User: How does a small helical binder cover a patch of leucines, isoleucines and aromatic rings while also suiting the charged side chains around it? The target is the globin domain of Candida albicans flavohemoprotein.

Target: QLTPAQIKIILDTVPILEEAGETLTQKFYQRMIGNYDEVKPFFNTTDQKLLRQPKILAFALLNYAKNIEDLTPLTDFVKQIVVKHIGLQVLPEHYPIVGTCLIQTMVELLPPEIANKDFLEAWTIAYGNLAKLLIDLEA

Starting minibinder: SERLYALIVIIVALAAMFFDDDDDFEELFEDMYEYILDLFDKAIREGDKEEYKSVEKFESTLREFMSLFYSDEEYERIKRRAERRRQ

Here is the predicted structure of the unmutated complex.
Amino acid sequence: QLTPAQIKIILDTVPILEEAGETLTQKFYQRMIGNYDEVKPFFNTTDQKLLRQPKILAFALLNYAKNIEDLTPLTDFVKQIVVKHIGLQVLPEHYPIVGTCLIQTMVELLPPEIANKDFLEAWTIAYGNLAKLLIDLEA
Amino acid sequence: SERLYALIVIIVALAAMFFDDDDDFEELFEDMYEYILDLFDKAIREGDKEEYKSVEKFESTLREFMSLFYSDEEYERIKRRAERRRQ
């Protein structure tokens, strides 16, 4: 799916996510809340949960990028643990909205020499792979 | 195969964005920690030192994630509950 060049781009994002990942995800959530009624049920939470969500996403993005070369397919056993506790009600059509918003946030916050065409293409593919895993968990 | 565990923590983190309540969160962490203990036991039984190191990384990643929500004292309480559930 990802080419070696795209993998390098994802790996090169790690220091950025270590330094500024939470800033990115805070802006992402502000954009989602402000612009996308279709995903509002995922953000209808207490102020405490709203403070936690950017931290969670920043953690997930950082660790996804750090392990981009080493991701293996989920086993049915792992899926069973996750499904037991997580009633994901995100519809498949919601994941492109989330992806678009994430990419738009990167364009807004990162210098253009970093958030160039190759960078955005690599992250679009990387996000799509992650979204497919989440969709497959619900099937 | 040793990197499968990082993916588990990543997926758990993303799904946790959608939790309604902290009680479900603690139960998830107890189940995850029980699973980690089972993986340690298997690695020890099989003498698989590389798998043991992979499970250590899994535990470290999970602990890092839990630290976003729980104090060290709360983490130890959750861990002890998971240990008791295994006998």
């Amino acid at each position: 799916q990802l080419t070696p060049a795209q993998i390098k781009i994802i790996l090169d994002t790690v220091p950025i996510l270590e330094e500024a990942g939470e800033t990115l995800t805070q802006k992402f959530y502000q954009r989602m809340i402000g612009n996308y009624d279709e995903v509002k049920p995922f953000f209808n939470t207490t102020d405490q949960k709203l403070l936690r969500q950017p931290k969670i996403l920043a953690f997930a993005l950082l660790n996804y990028a750090k392990n981009i070369e080493d991701l293996t397919p989920l086993t049915d056993f792992v899926k069973q643990i996750v499904v037991k506790h997580i009633g994901l009600q995100v519809l498949p059509e919601h994941y492109p909205i989330v992806g678009t918003c994430l990419i738009q946030t990167m364009v807004e916050l990162l210098p253009p020499e970093i958030a160039n065409k190759d960078f955005l293409e690599a992250w679009t593919i990387a996000y799509g792979n992650l979204a497919k895993l989440l969709i497959d968990l619900e099937a | 195969s040793e990197r499968l565990y990082a993916l588990i923590v990543i997926i758990v983190a993303l799904a946790a964005m959608f939790f309604d309540d902290d009680d479900d969160f603690e139960e998830l962490f107890e189940d995850m920690y029980e699973y980690i203990l089972d993986l340690f036991d298997k690695a020890i039984r099989e003498g698989d030192k590389e798998e043991y190191k992979s499970v250590e990384k899994f535990e470290s990643t999970l602990r890092e994630f839990m630290s976003l929500f729980y104090s060290d004292e709360e983490y130890e309480r959750i861990k002890r509950r998971a240990e008791r559930r295994r006998q």

Advisor: It has to fit the oily surface without burying unpaired charges. Its first helix lies along that surface, with the second and third helices adding contacts. Every structure and outcome here is computed, not measured. Each candidate mutates the working design, meaning the best binder so far.

User: Does the binder bind better with S1V, A16W, D24N and L28S?

Advisor: No, it is predicted to bind worse. Binder A16 only grazes target I56, whereas tryptophan reaches target L57, Y95 and Y127, and the binder sits differently. The bulky ring may force that move, though four mutations share the result.

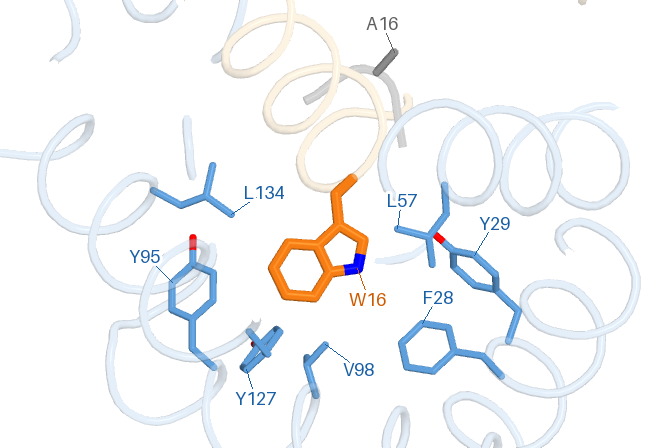
A16W near target L57, Y95 and Y127, with the old binder overlaid on the new pose, the old side chain gray, the new orange and target residues blue. In every panel, a dashed line is a polar contact in that particular model; the text follows the consensus of the predictions, so the two can differ.

User: How does binding shift with R3K?

Advisor: It hardly shifts in the prediction. The salt bridge to target D70 disappears, while binder L4 gains a backbone hydrogen bond there, possibly compensating.

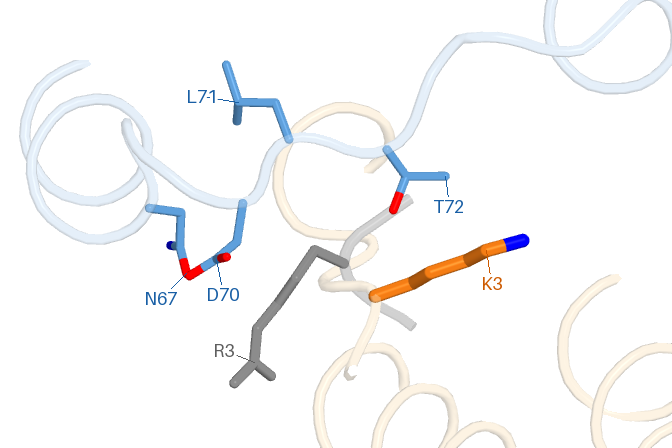
R3K near target N67, D70 and T72.

User: Do V12A and F18Q improve affinity?

Advisor: No, predicted affinity is about equal. Binder V12 has little contact to lose, and glutamine trades the ring's packing against target V90 for several glancing contacts.

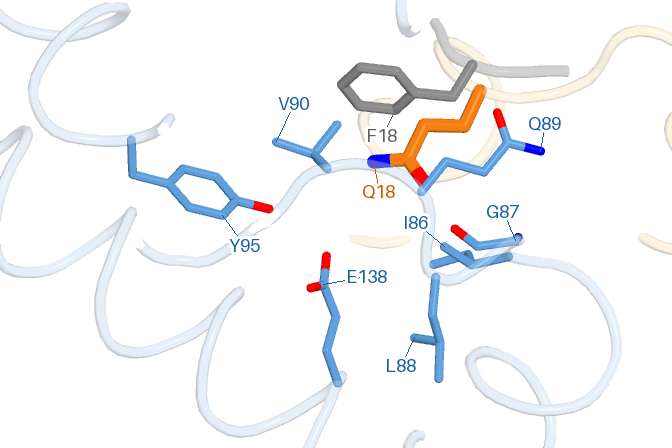
F18Q near target I86, V90 and E138.

User: Would D31H with M32Y raise or lower binding?

Advisor: Lower it sharply, by the prediction, and the binder cannot be placed reliably. Binder D31 normally forms a salt bridge with target K84 and a hydrogen bond with target H85, so losing the carboxylate is a plausible cause. Tyrosine might also crowd target I81.

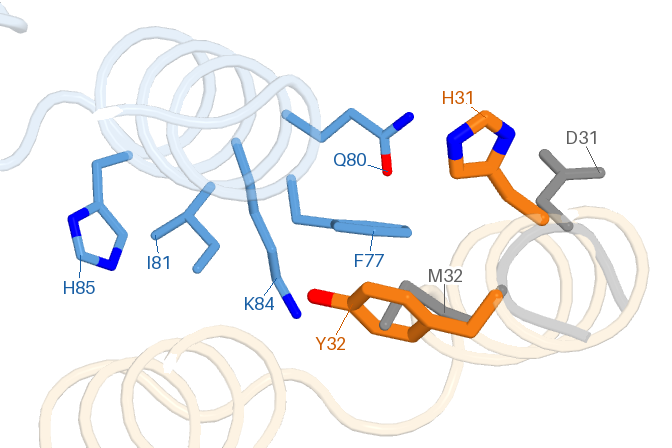
D31H and M32Y near target I81, K84 and H85.

User: Does it bind better with R3N, A13I, A15F and Y35L?

Advisor: No, modelled binding is about the same. The isoleucine meets target I56 and F59, and phenylalanine spreads across target V82, I86 and L134. Binder L7, V9 and L68 lose contacts, perhaps cancelling those gains.

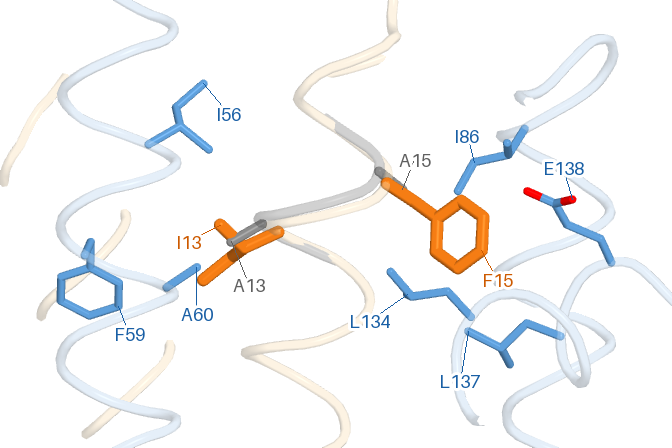
A15F and A13I near target I56, F59, I86 and L134.

User: What shift comes with F65L?

Advisor: Predicted binding shifts upward, and this becomes the working design. Phenylalanine touches target I56 and F59, while leucine keeps only the latter. A smaller hydrophobic group may fit more comfortably, but the contacts alone don't explain the gain.

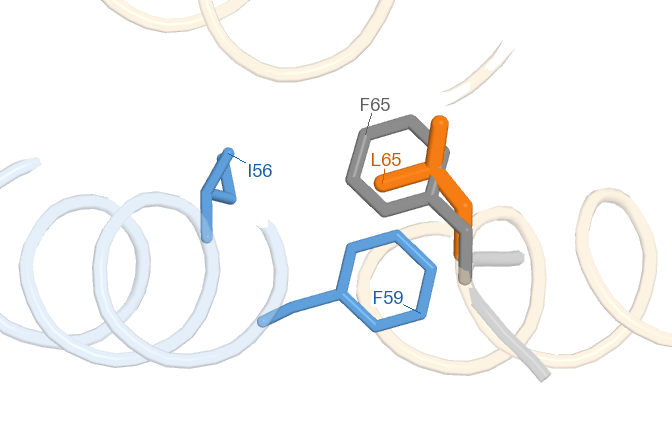
F65L beside target I56 and F59.

User: Do L4N, L7F, F18Q and F19I give better affinity than that?

Advisor: Yes, better predicted affinity, and all four carry forward. Where leucine only brushes target T72, asparagine hydrogen-bonds to target N67 and the backbone of target D70. Binder F7 adds target L71 to its hydrophobic neighbours, while binder Q18 and I19 lose the old rings' wider contacts and rest on target I86. The new hydrogen bonds may help, but no mutation is isolated.

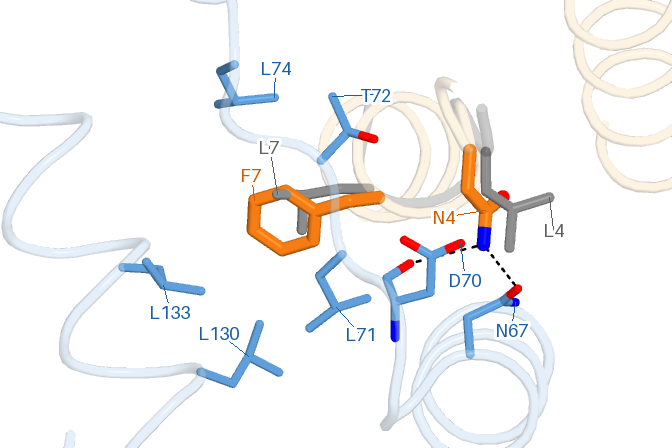
L7F and L4N near target N67, D70, L71 and L133.

User: Should I19E, F25Q, T61W and F69V raise or lower binding?

Advisor: Neither, according to the prediction. Binder position 19 leaves target I86, positions 25 and 69 loosen against target R52, and tryptophan only skims the surface. That lost packing appears dispensable in this combination.

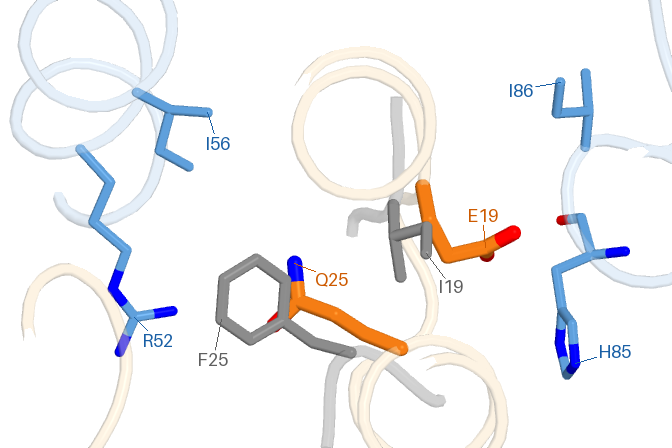
I19E and F25Q near target R52, I56 and I86.

User: Is binding better with R3K and F25L?

Advisor: No, it is predicted to be similar. Lysine barely reaches target T72, and leucine gives up the ring's contacts with target R52 and I56, again suggesting that binder F25 contributes little.

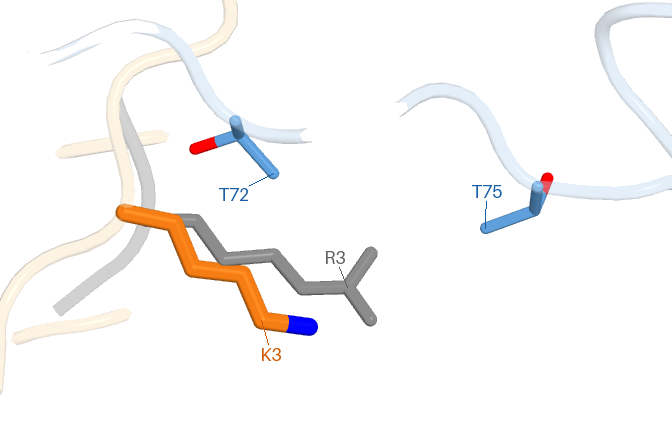
R3K near target T72 and T75.

User: Does D20Y shift binding?

Advisor: Computed binding stays level. Aspartate makes only faint contacts, while tyrosine hydrogen-bonds to the backbone of target F42 and leans on target N44. Such a bond may merely replace one with water.

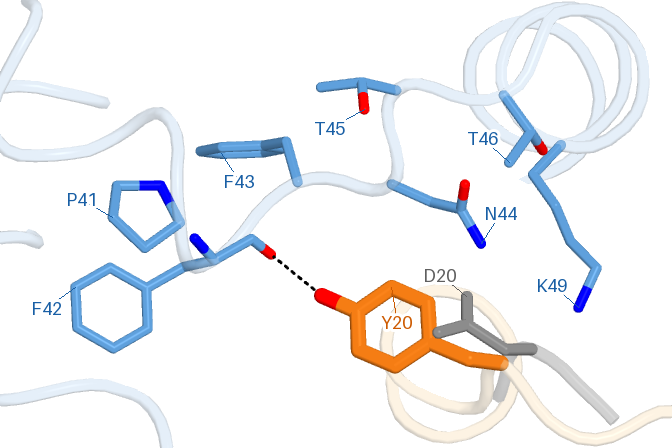
D20Y near target F42, N44 and K49.

User: Does Q18I give better affinity?

Advisor: No, expected affinity is about equal. Both side chains rest against target I86, and an added backbone hydrogen bond to target K49 brings no evident benefit. The position seems to accept polar and oily groups alike.

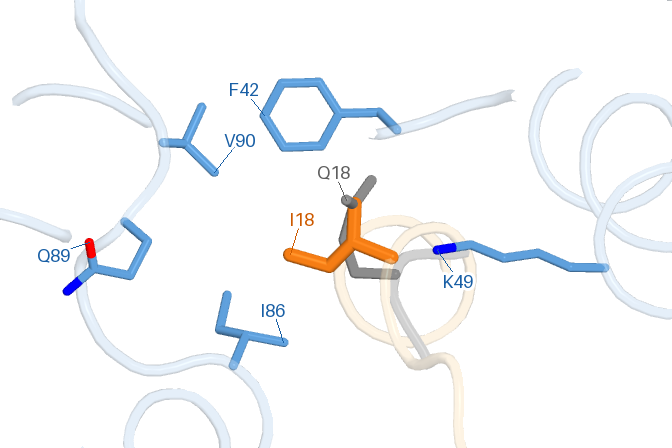
Q18I near target K49, I86 and V90.

User: Would E64R and L68I raise or lower binding?

Advisor: Neither is expected. Isoleucine extends packing from target K55 to R52 and I56, but arginine brings positive charge near target K66. The effects may offset each other.

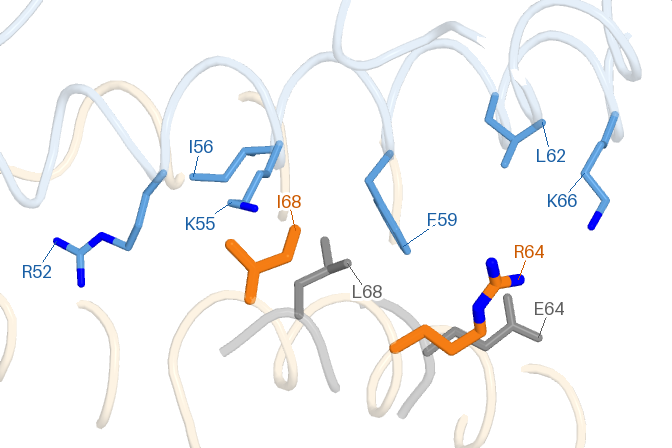
L68I and E64R near target R52, K55, I56 and K66.

User: Does the candidate with D24E and F69I bind better?

Advisor: Yes, slightly better in the prediction, so both join the working design. The longer glutamate keeps the hydrogen bond to target H85 and also lies against it. Isoleucine retains target I56 but loses R52, and binder Q18 gains a hydrogen bond to target E138. Either mutation could be responsible.

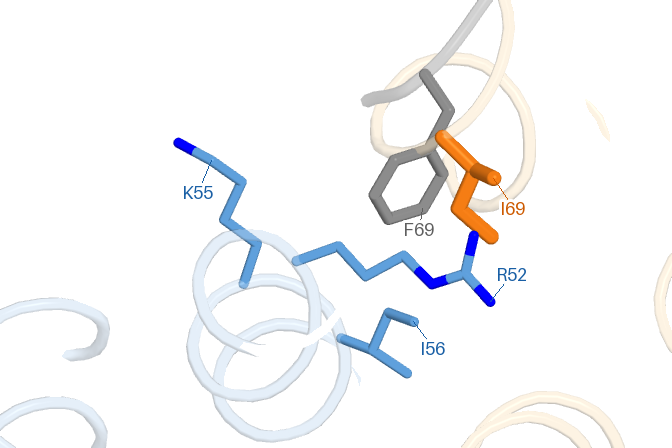
F69I near target R52, K55 and I56.

User: How does binding shift with A13K?

Advisor: Predicted binding shifts steeply downward. Alanine sits lightly against target I56, F59 and A60, whereas lysine pushes in among target I56, L57 and A60. Its hydrogen bond to the target backbone probably cannot repay the cost of putting a charge in such oily surroundings.

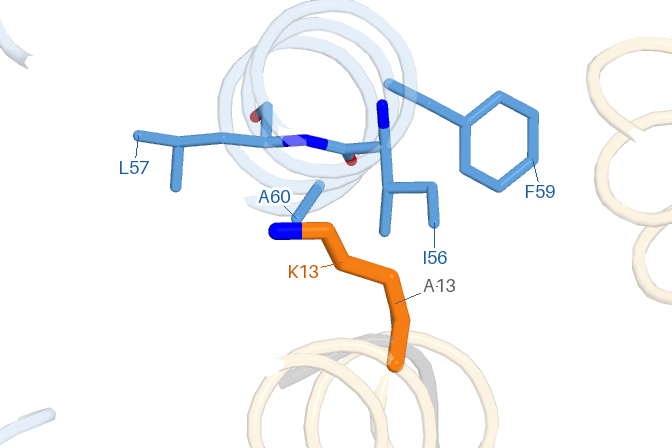
A13K among target I56, L57, F59 and A60.

User: Do A6Q, A13L, L14I and D31S improve affinity?

Advisor: No, predicted affinity is far poorer. Serine loses the salt bridge to target K84 and the hydrogen bond to target H85. Binder I14 loses target A60, which the enlarged binder L13 now contacts, while glutamine stays on target N67. Losing D31 from the binder is again a suspect, though it never changes alone.

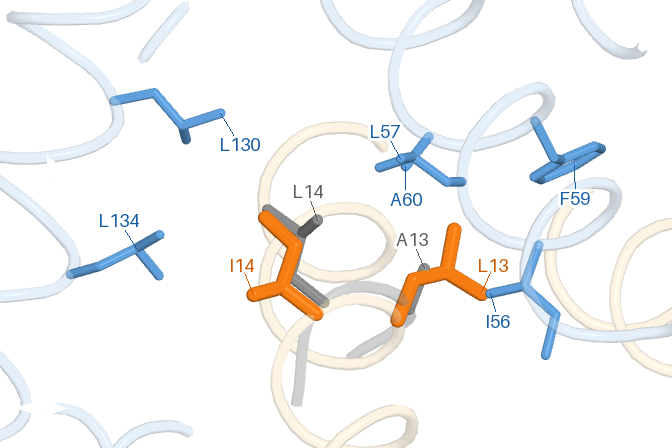
L14I and A13L near target F59, A60, L130 and L134.

User: Would A15I with F25L raise or lower binding?

Advisor: Raise it slightly, by the prediction, and both are kept. Isoleucine fills out against target V82, H85 and I86, where alanine hardly reaches, while leucine eases away from target R52. F25L belongs to an earlier neutral pair, so A15I is the likelier contributor, although that remains an inference.

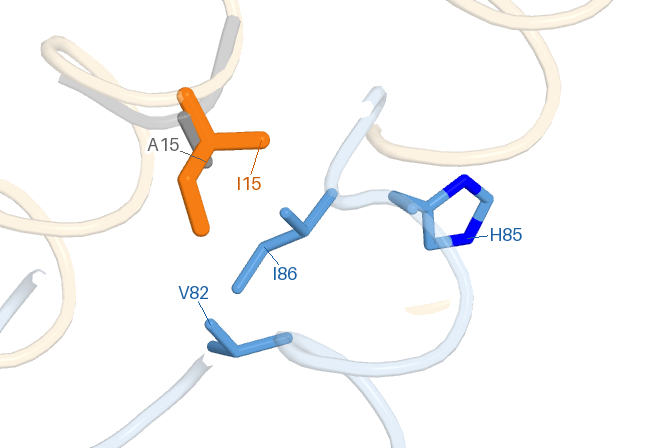
A15I beside target V82, H85 and I86.

User: Does it bind better with L14Y and Y35F?

Advisor: No, modelled binding is about the same, so neither is kept. The new tyrosine trades target A60 and L130 for target L88, V90 and a hydrogen bond to Y95. Phenylalanine keeps target F77 but loses V78 and I81. The exchanges may balance.

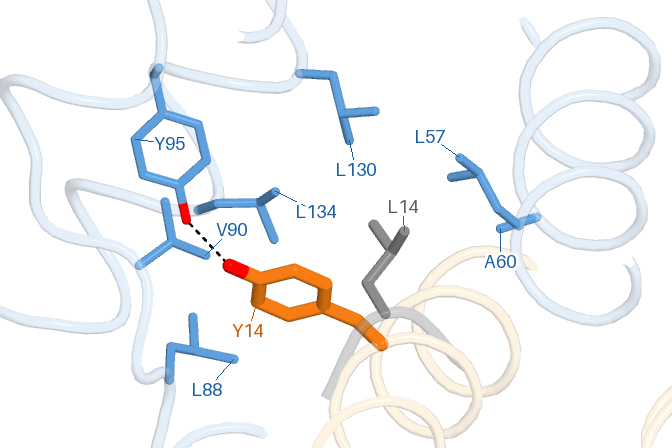
L14Y near target L88, V90, Y95 and L134.

User: Which candidate ranks highest overall?

Advisor: The one carrying L4N, L7F, A15I, F18Q, F19I, D24E, F25L, F65L and F69I. It is predicted to bind far better than the start, with a confidently modelled interface.

Sequence: SERNYAFIVIIVALIAMQIDDDDELEELFEDMYEYILDLFDKAIREGDKEEYKSVEKFESTLRELMSLIYSDEEYERIKRRAERRRQ

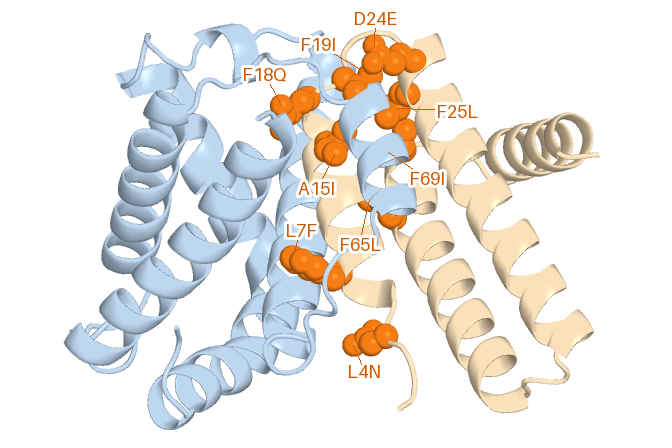
The final complex, with the target pale blue, the binder pale orange and side chains that differ from the start as orange spheres.

User: What does this target want from a binder?

Advisor: The predictions favor a hydrophobic first helix, with binder F7, I10, I11, L14, I15 and M17 covering a surface that includes target L57, Y64, V82, I86, L133 and L134. Alongside it, binder Y35 covers target F77 and I81, and aliphatic side chains at binder positions 65, 68 and 69 meet the patch around target I56 and F59. Leucine at 65 is the only gain traced to a single mutation.

Around that core they favor polar partners: an amide at binder position 4 for target N67 and D70, and acids at binder positions 27 and 31 for target K84 and H85. Binder positions 3, 18, 20 and 25 look tolerant. The clearest thing to avoid is lysine at binder position 13. With less certainty, since other mutations accompany them, the predictions also disfavor tryptophan at binder position 16 and removal of the acid at 31.